The target is the anaerobic ribonucleoside-triphosphate reductase-activating protein from Fusobacterium, or possibly one domain of it. The site comprised exposed strands and an adjoining helical face bearing both hydrophobic and acidic side chains. The binder was a nanobody, numbered here sequentially along its chain.

Target sequence: MAYLNLASIRMCTESEGPGRRLAIWVQGCKKRCPGCCNPDMQEIRKNIIVDTSDLIELIQESMSINEIEGLSFIGGEPILQAEGLSEIAIWAHSVGLTVLLFSGYLYDELQILNNKSVNNLLANTDLLVDGIFIQEEYDTERDWIGSKNQKIHFLSDAYKLGIEYEKQEHQMEVLISEEDILINGWPY

Starting nanobody: QVQLQESGGGLVQPGGSLRLSCAASGSISKIYVMGWYRQAPGKQREQVATITSEGNAAYADSVKGRFTISRDNAKNTVYLQMNSLKPEDTAVYYCNALAATRDGILKKSWGQGTQVTVSS

All structures and effects on binding were computed, and none has been tested by experiment.

In the starting model, the nanobody's CDR3 ran alongside a target strand, with Gly104 and Leu106 making backbone hydrogen bonds to target Ile49. Tyr32 of CDR1 rested on target Ile9, Met11 and Leu58, while CDR2 and framework Tyr37 met the helix around target Glu61 and Ile65. This design was the first incumbent, the best so far, against which variants were judged.

## Variant 1: A57L/L106D

A57L/L106D was predicted to impair binding severely, and no reliable complex emerged. Binder Ala57 in CDR2 had only grazed target Ile65, whereas Leu106 had lain against target Ile48 and Val50. A carboxylate on that hydrophobic patch would be costly to desolvate, making L106D the likelier culprit, although the pair was not separated.

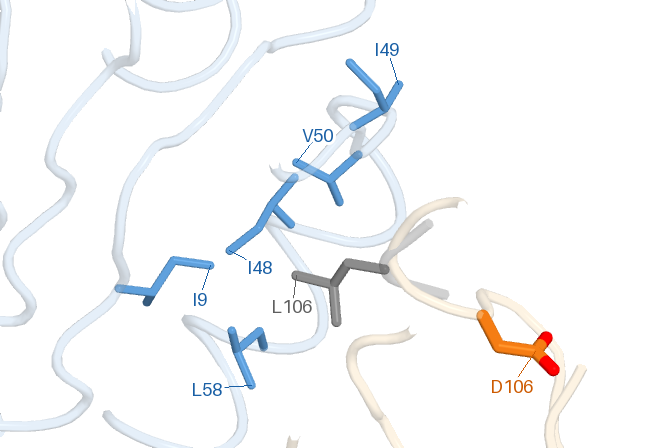
L106D laid onto the earlier pose near target Ile48, Ile49 and Val50, with the old side chain gray, the new one orange and target residues blue. Dashes in these pictures mark polar contacts in a single prediction; the text goes by what most predictions agree on, which may be fewer bonds.

## Variant 2: T50F/G104T

T50F/G104T was far inferior by the score and could not be placed with confidence. Binder Thr50 in CDR2 had hydrogen-bonded to target Glu61, which a phenyl ring cannot do. At position 104, a branched side chain may have crowded the backbone pairing with target Ile49. Either could account for the loss.

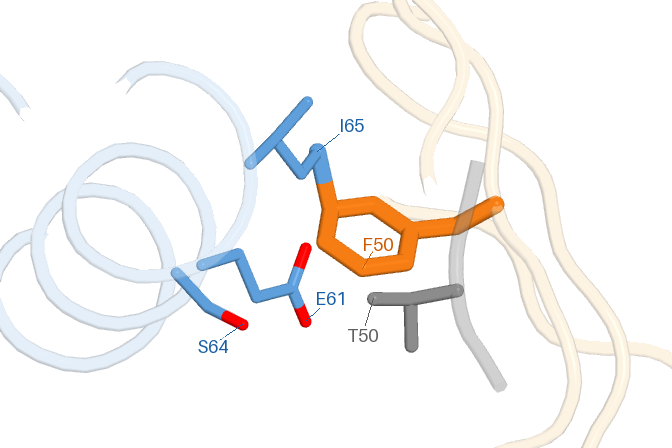
T50F with target Glu61, Ser64 and Ile65.

## Variant 3: L98D

L98D, in CDR3, was predicted to be harmless but no real gain, so the incumbent stayed. Leu98 had contacted target Glu57 and Leu58; the aspartate kept Leu58 but sat near the like charge of Glu61. Binder Lys108 moved its salt bridge from target Glu57 to Glu61, and binder Thr50 lost its hold on Glu61. The lysine's shift may have offset the added charge.

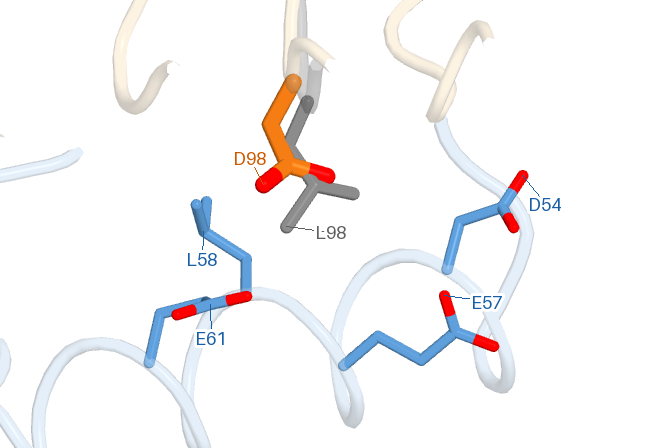
L98D with target Asp54, Glu57, Leu58 and Glu61.

## Variant 4: I105V/K108L

The CDR3 pair I105V/K108L was predicted to be very harmful, leaving the binding mode unresolved. Valine shortened the side chain that had rested on target Ile49, and leucine removed the charge that had paired with target Glu57. Losing a cation beside an acidic helix seems the larger change, but that is an inference.

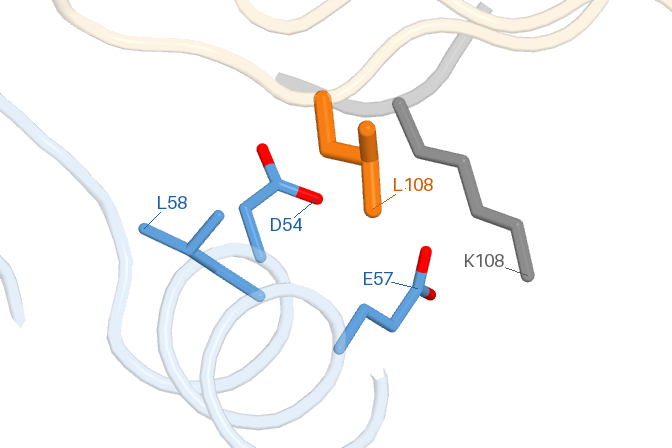
K108L with target Asp54, Glu57 and Leu58.

## Variant 5: E54D/A57P

With E54D/A57P, both in CDR2, predicted binding deteriorated sharply and no dependable pose was found. Binder Glu54 had no persistent partner and Ala57 only brushed target Ile65, so lost contacts do not explain this. Proline may have distorted the loop's backbone.

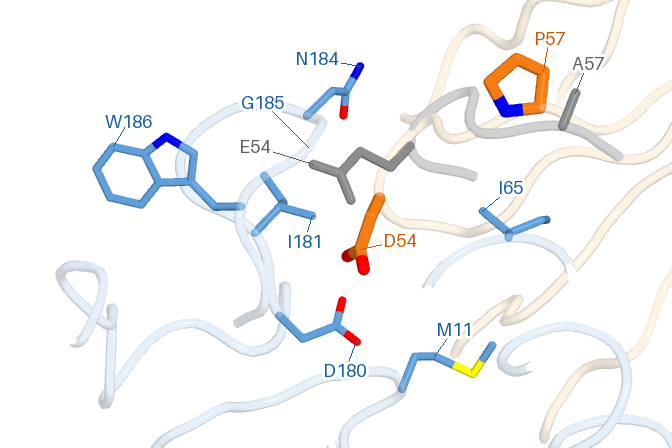
E54D/A57P with target Met11, Ile65, Asn184 and Trp186 among the residues drawn.

## Variant 6: Y32F/N56R

Y32F/N56R was inferior by the score. Binder Phe32 kept target Ile9 and Leu58 but lost Met11. In CDR2, Arg56 packed against and hydrogen-bonded to target Asn66, which the asparagine had scarcely reached. Binder Thr50, Leu98 and Leu106 also gave up packing on target Glu61, Glu57 and Ile48, respectively, so the new bond at the rim apparently did not repay a looser center.

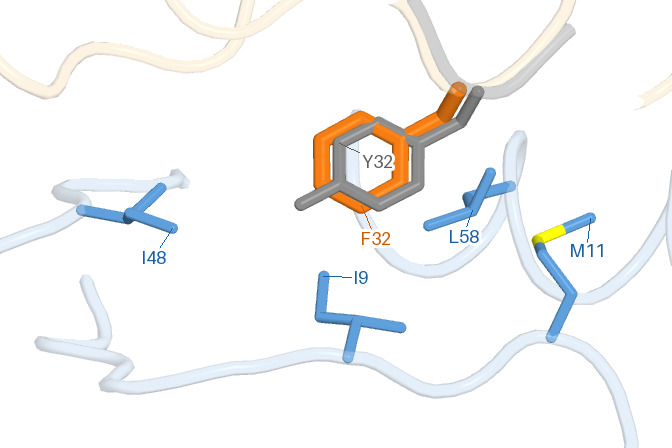
Y32F with target Ile9, Met11, Ile48 and Leu58.

## Variant 7: E54N/K107Y

E54N/K107Y was predicted to impair binding greatly, and the model settled on no trustworthy arrangement. Binder Glu54 had lacked a steady contact, and Lys107 in CDR3 had only skirted target Asp54. The contacts offer little explanation, though removing a positive charge near the acidic helix may have mattered.

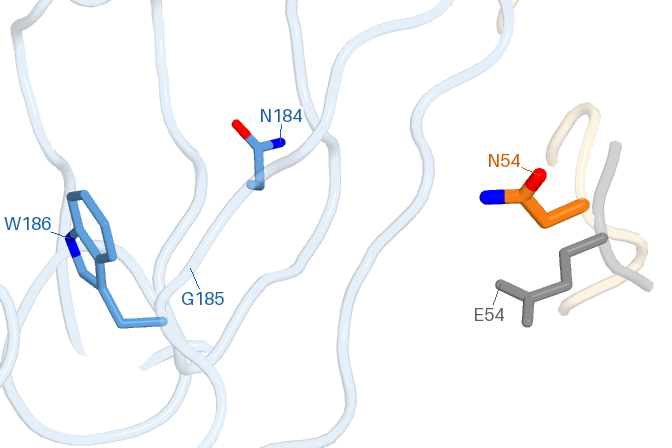
E54N with target Asn184, Gly185 and Trp186.

## Variant 8: L106A

L106A alone was far inferior by the score, with no credible docking. Alanine can still make the backbone hydrogen bond to target Ile49, but has little with which to cover Ile48 and Val50. This single mutation implied that strand pairing needed the support of a substantial hydrophobic side chain.

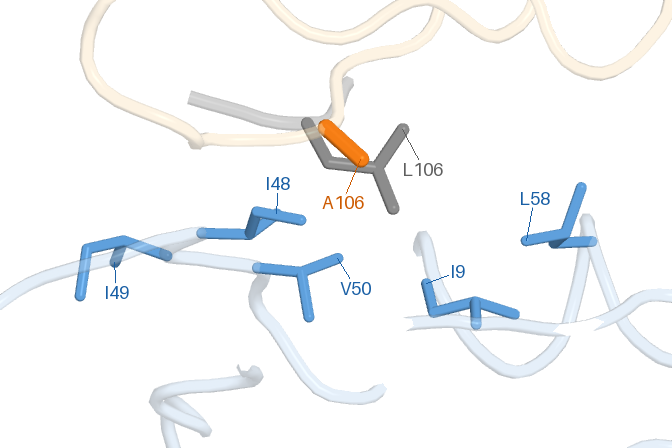
L106A laid onto the earlier pose near target Ile48, Ile49, Val50 and Leu58.

## Variant 9: L106F/K108R

L106F/K108R was predicted to improve binding and became the incumbent. Binder Phe106 retained the backbone bond to target Ile49 and the contact with Val50, trading Ile48 for Asp54 and Leu58. Arg108 formed salt bridges with both target Glu57 and Glu61, where lysine had engaged only the first; its broad guanidinium suits carboxylates one helical turn apart. Binder Thr52 also picked up target Met11. Either mutation could have contributed to the gain.

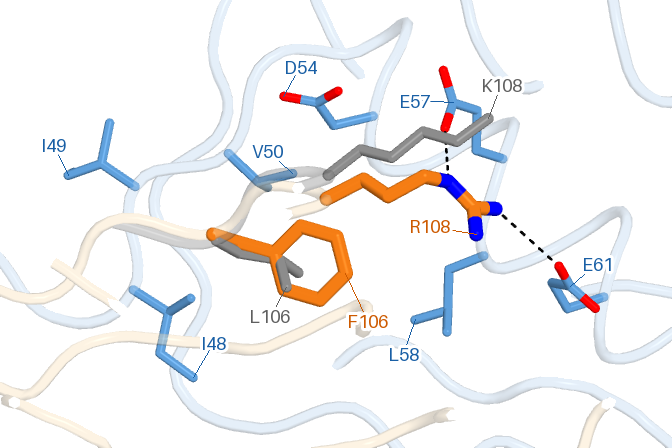
L106F/K108R with target Val50, Asp54, Glu57, Leu58 and Glu61 among the residues drawn.

## Variant 10: A57M/G104A

Against the new incumbent, A57M/G104A was predicted to be strongly harmful. Binder Met57 remained marginal to target Ile65. Ala104 kept its backbone bond and added packing on target Ile48 and Ile49, while binder Glu54 reached target Arg10 and Met11, and Tyr32 lost Met11. These contacts do not readily explain so large a drop; strain from replacing glycine is one possibility.

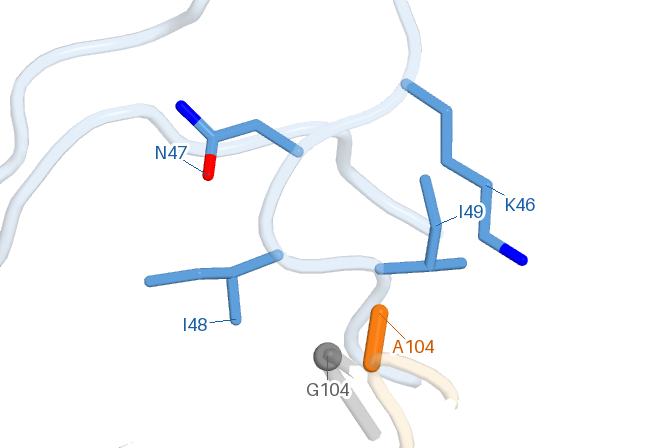
G104A with target Lys46, Asn47, Ile48 and Ile49.

## Variant 11: G104N/R108Y

G104N/R108Y proved far inferior by the score and yielded no convincing complex. Tyrosine could not replace binder Arg108's salt bridges to target Glu57 and Glu61, and asparagine added bulk where Gly104 had paired with target Ile49. Both positions had featured in earlier losses, but always alongside another mutation.

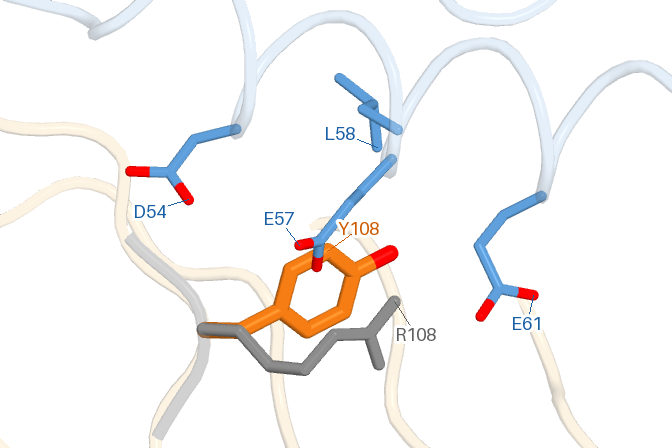
R108Y laid onto the earlier pose near target Asp54, Glu57, Leu58 and Glu61.

## Variant 12: L98V/F106W

For L98V/F106W the prediction was a major impairment of binding, with the pose left uncertain. Binder Leu98 had touched target Leu58, and Phe106 had fitted against Val50, Asp54 and Leu58. Since position 98 had tolerated aspartate, an oversized indole at 106 is the more natural suspect, though a branched valine could have had its own cost.

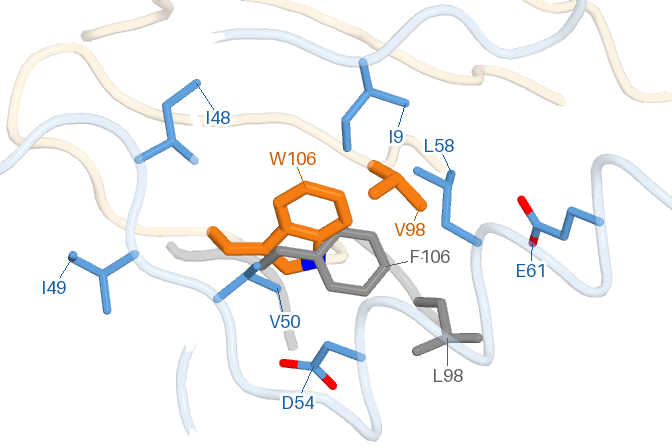
L98V/F106W with target Val50, Asp54, Leu58 and Glu61 among the residues drawn.

## Variant 13: T52D

T52D, in CDR2, was predicted to be helpful and was carried forward with L106F/K108R. The aspartate lay against target Met11 and Ile65 just as threonine had, and binder Val33 gained contact with Ile65. Those hydrophobic neighbors do not explain a preference for aspartate; it may have helped seat the loop.

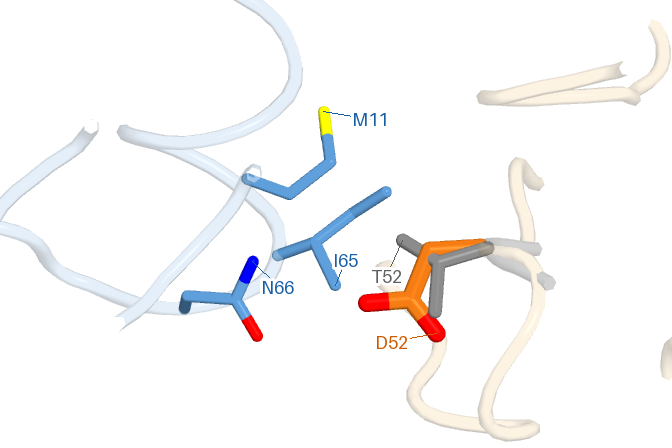
T52D with target Met11, Ile65 and Asn66.

## Variant 14: V33A

V33A, in CDR1, was predicted to impair binding markedly. Valine had packed among target Met11, Glu61 and Ile65, whereas alanine retained only a glancing contact with Met11. Binder Thr50 and Leu98 gained contacts with target Ile65 and Glu61, respectively, but apparently could not make up for the two missing methyl groups.

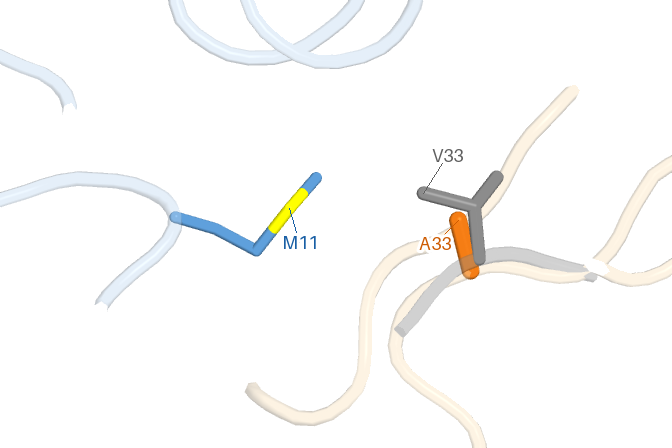
V33A near target Met11, with the old binder laid onto the new pose.

## Variant 15: D103G

D103G left predicted binding essentially unchanged and was not adopted. Neither aspartate nor glycine at this CDR3 position made a lasting target contact, consistent with a residue outside the interface despite being next to binder Gly104.

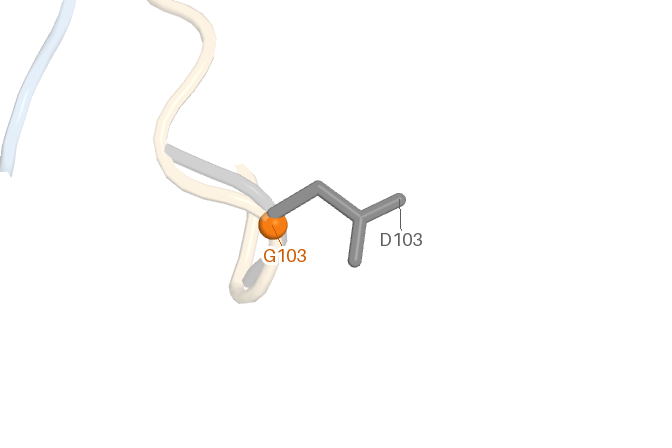
D103G, with no target residue close enough to be drawn.

## Variant 16: N56L/F106Y

N56L/F106Y was much inferior by the score. The nanobody took a different pose, with its Leu56 on target Leu113 and its Tyr106 on target Asp108, in place of the earlier contacts around target Ile65 and Val50. The added hydroxyl may have been unwelcome on the hydrophobic patch, or the new leucine may have favored another surface.

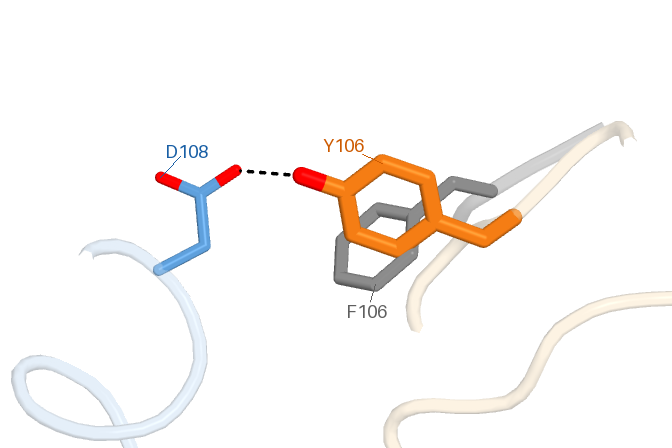
F106Y near target Asp108, with the old binder laid onto the new pose.

## Variant 17: V33H/L98M

A large predicted loss of binding followed V33H/L98M. Binder His33 hydrogen-bonded to target Glu61 but gave up valine's packing on Met11 and Ile65, while Met98 kept target Leu58 and added Glu57. Taken with V33A, this suggested that a compact hydrophobic group served position 33 better than a polar bond, although methionine's part was not isolated.

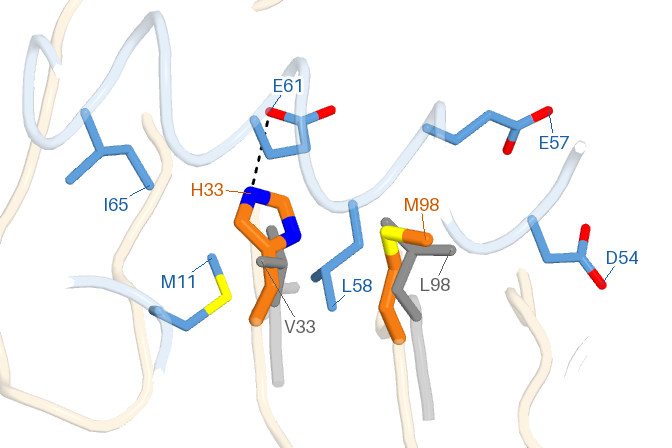
V33H/L98M with target Met11, Glu57, Leu58, Glu61 and Ile65 among the residues drawn.

## Variant 18: I51F/F106L

I51F/F106L was superior by the score and replaced the incumbent. Binder Phe51 in CDR2, like isoleucine, hardly met target Ile65, so any effect was probably indirect. The restored Leu106 again covered target Ile48 and Val50 and kept its backbone bond to Ile49. Binder Glu54 gained packing on target Met11 and a hydrogen bond to its backbone, while Val33 lost Met11 and Ile65. The credit cannot be divided, but phenylalanine at 106 was evidently dispensable in this setting.

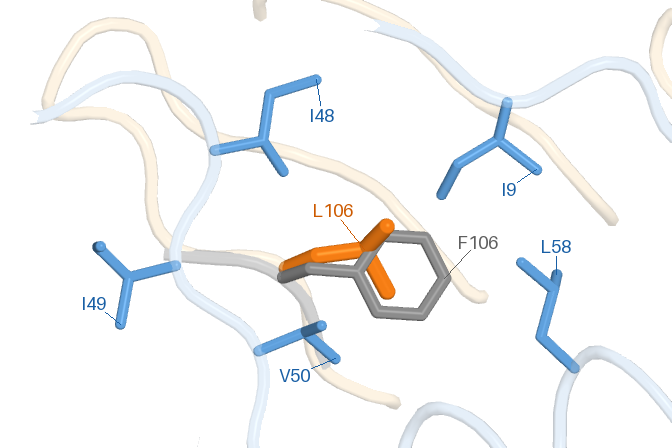
F106L near target Ile48, Ile49, Val50 and Leu58, with the old binder laid onto the new pose.

## What the predictions favor

The best design overall was this last variant, which differed from the start by I51F/T52D/K108R. It was far superior to the start by the score, and its interface was modeled with confidence.

Final nanobody: QVQLQESGGGLVQPGGSLRLSCAASGSISKIYVMGWYRQAPGKQREQVATFDSEGNAAYADSVKGRFTISRDNAKNTVYLQMNSLKPEDTAVYYCNALAATRDGILKRSWGQGTQVTVSS

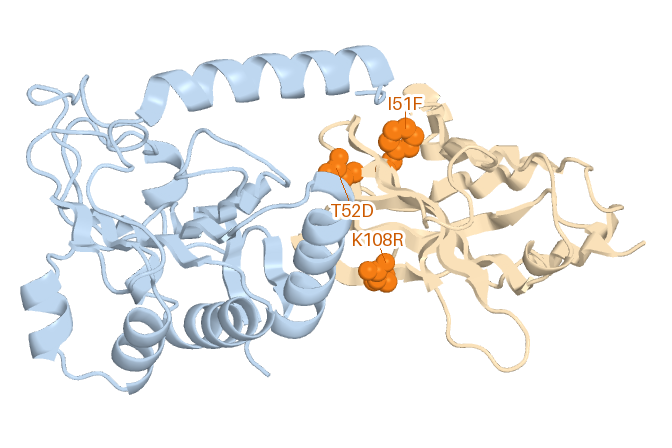
The final complex, with the target pale blue, the binder pale orange and side chains that differ from the start as orange spheres.

The predictions favored a CDR3 paired backbone to backbone with target Ile49, using Gly104, Ile105 and leucine or phenylalanine at 106. Beside it, they favored a cation at binder position 108, with arginine spanning target Glu57 and Glu61. Binder Tyr32 covered target Ile9, Met11 and Leu58, Val33 packed against Glu61, and Tyr37 hydrogen-bonded to that glutamate.

The final model's rim was more polar. Binder Asp52 and Asn56 hydrogen-bonded to target Asn66, binder Glu54 formed a salt bridge with target Arg10, and framework Gln47 and Arg71 met target Ser64 and Trp186, respectively. Binder positions 98 and 103 each tolerated a substitution.

The clearest changes to avoid were truncations to alanine at binder positions 33 and 106, each predicted to be very harmful alone. Paired mutations also argued, less directly, against aspartate, tyrosine or tryptophan at 106, an uncharged residue at 108, and replacing Gly104 or Ala57.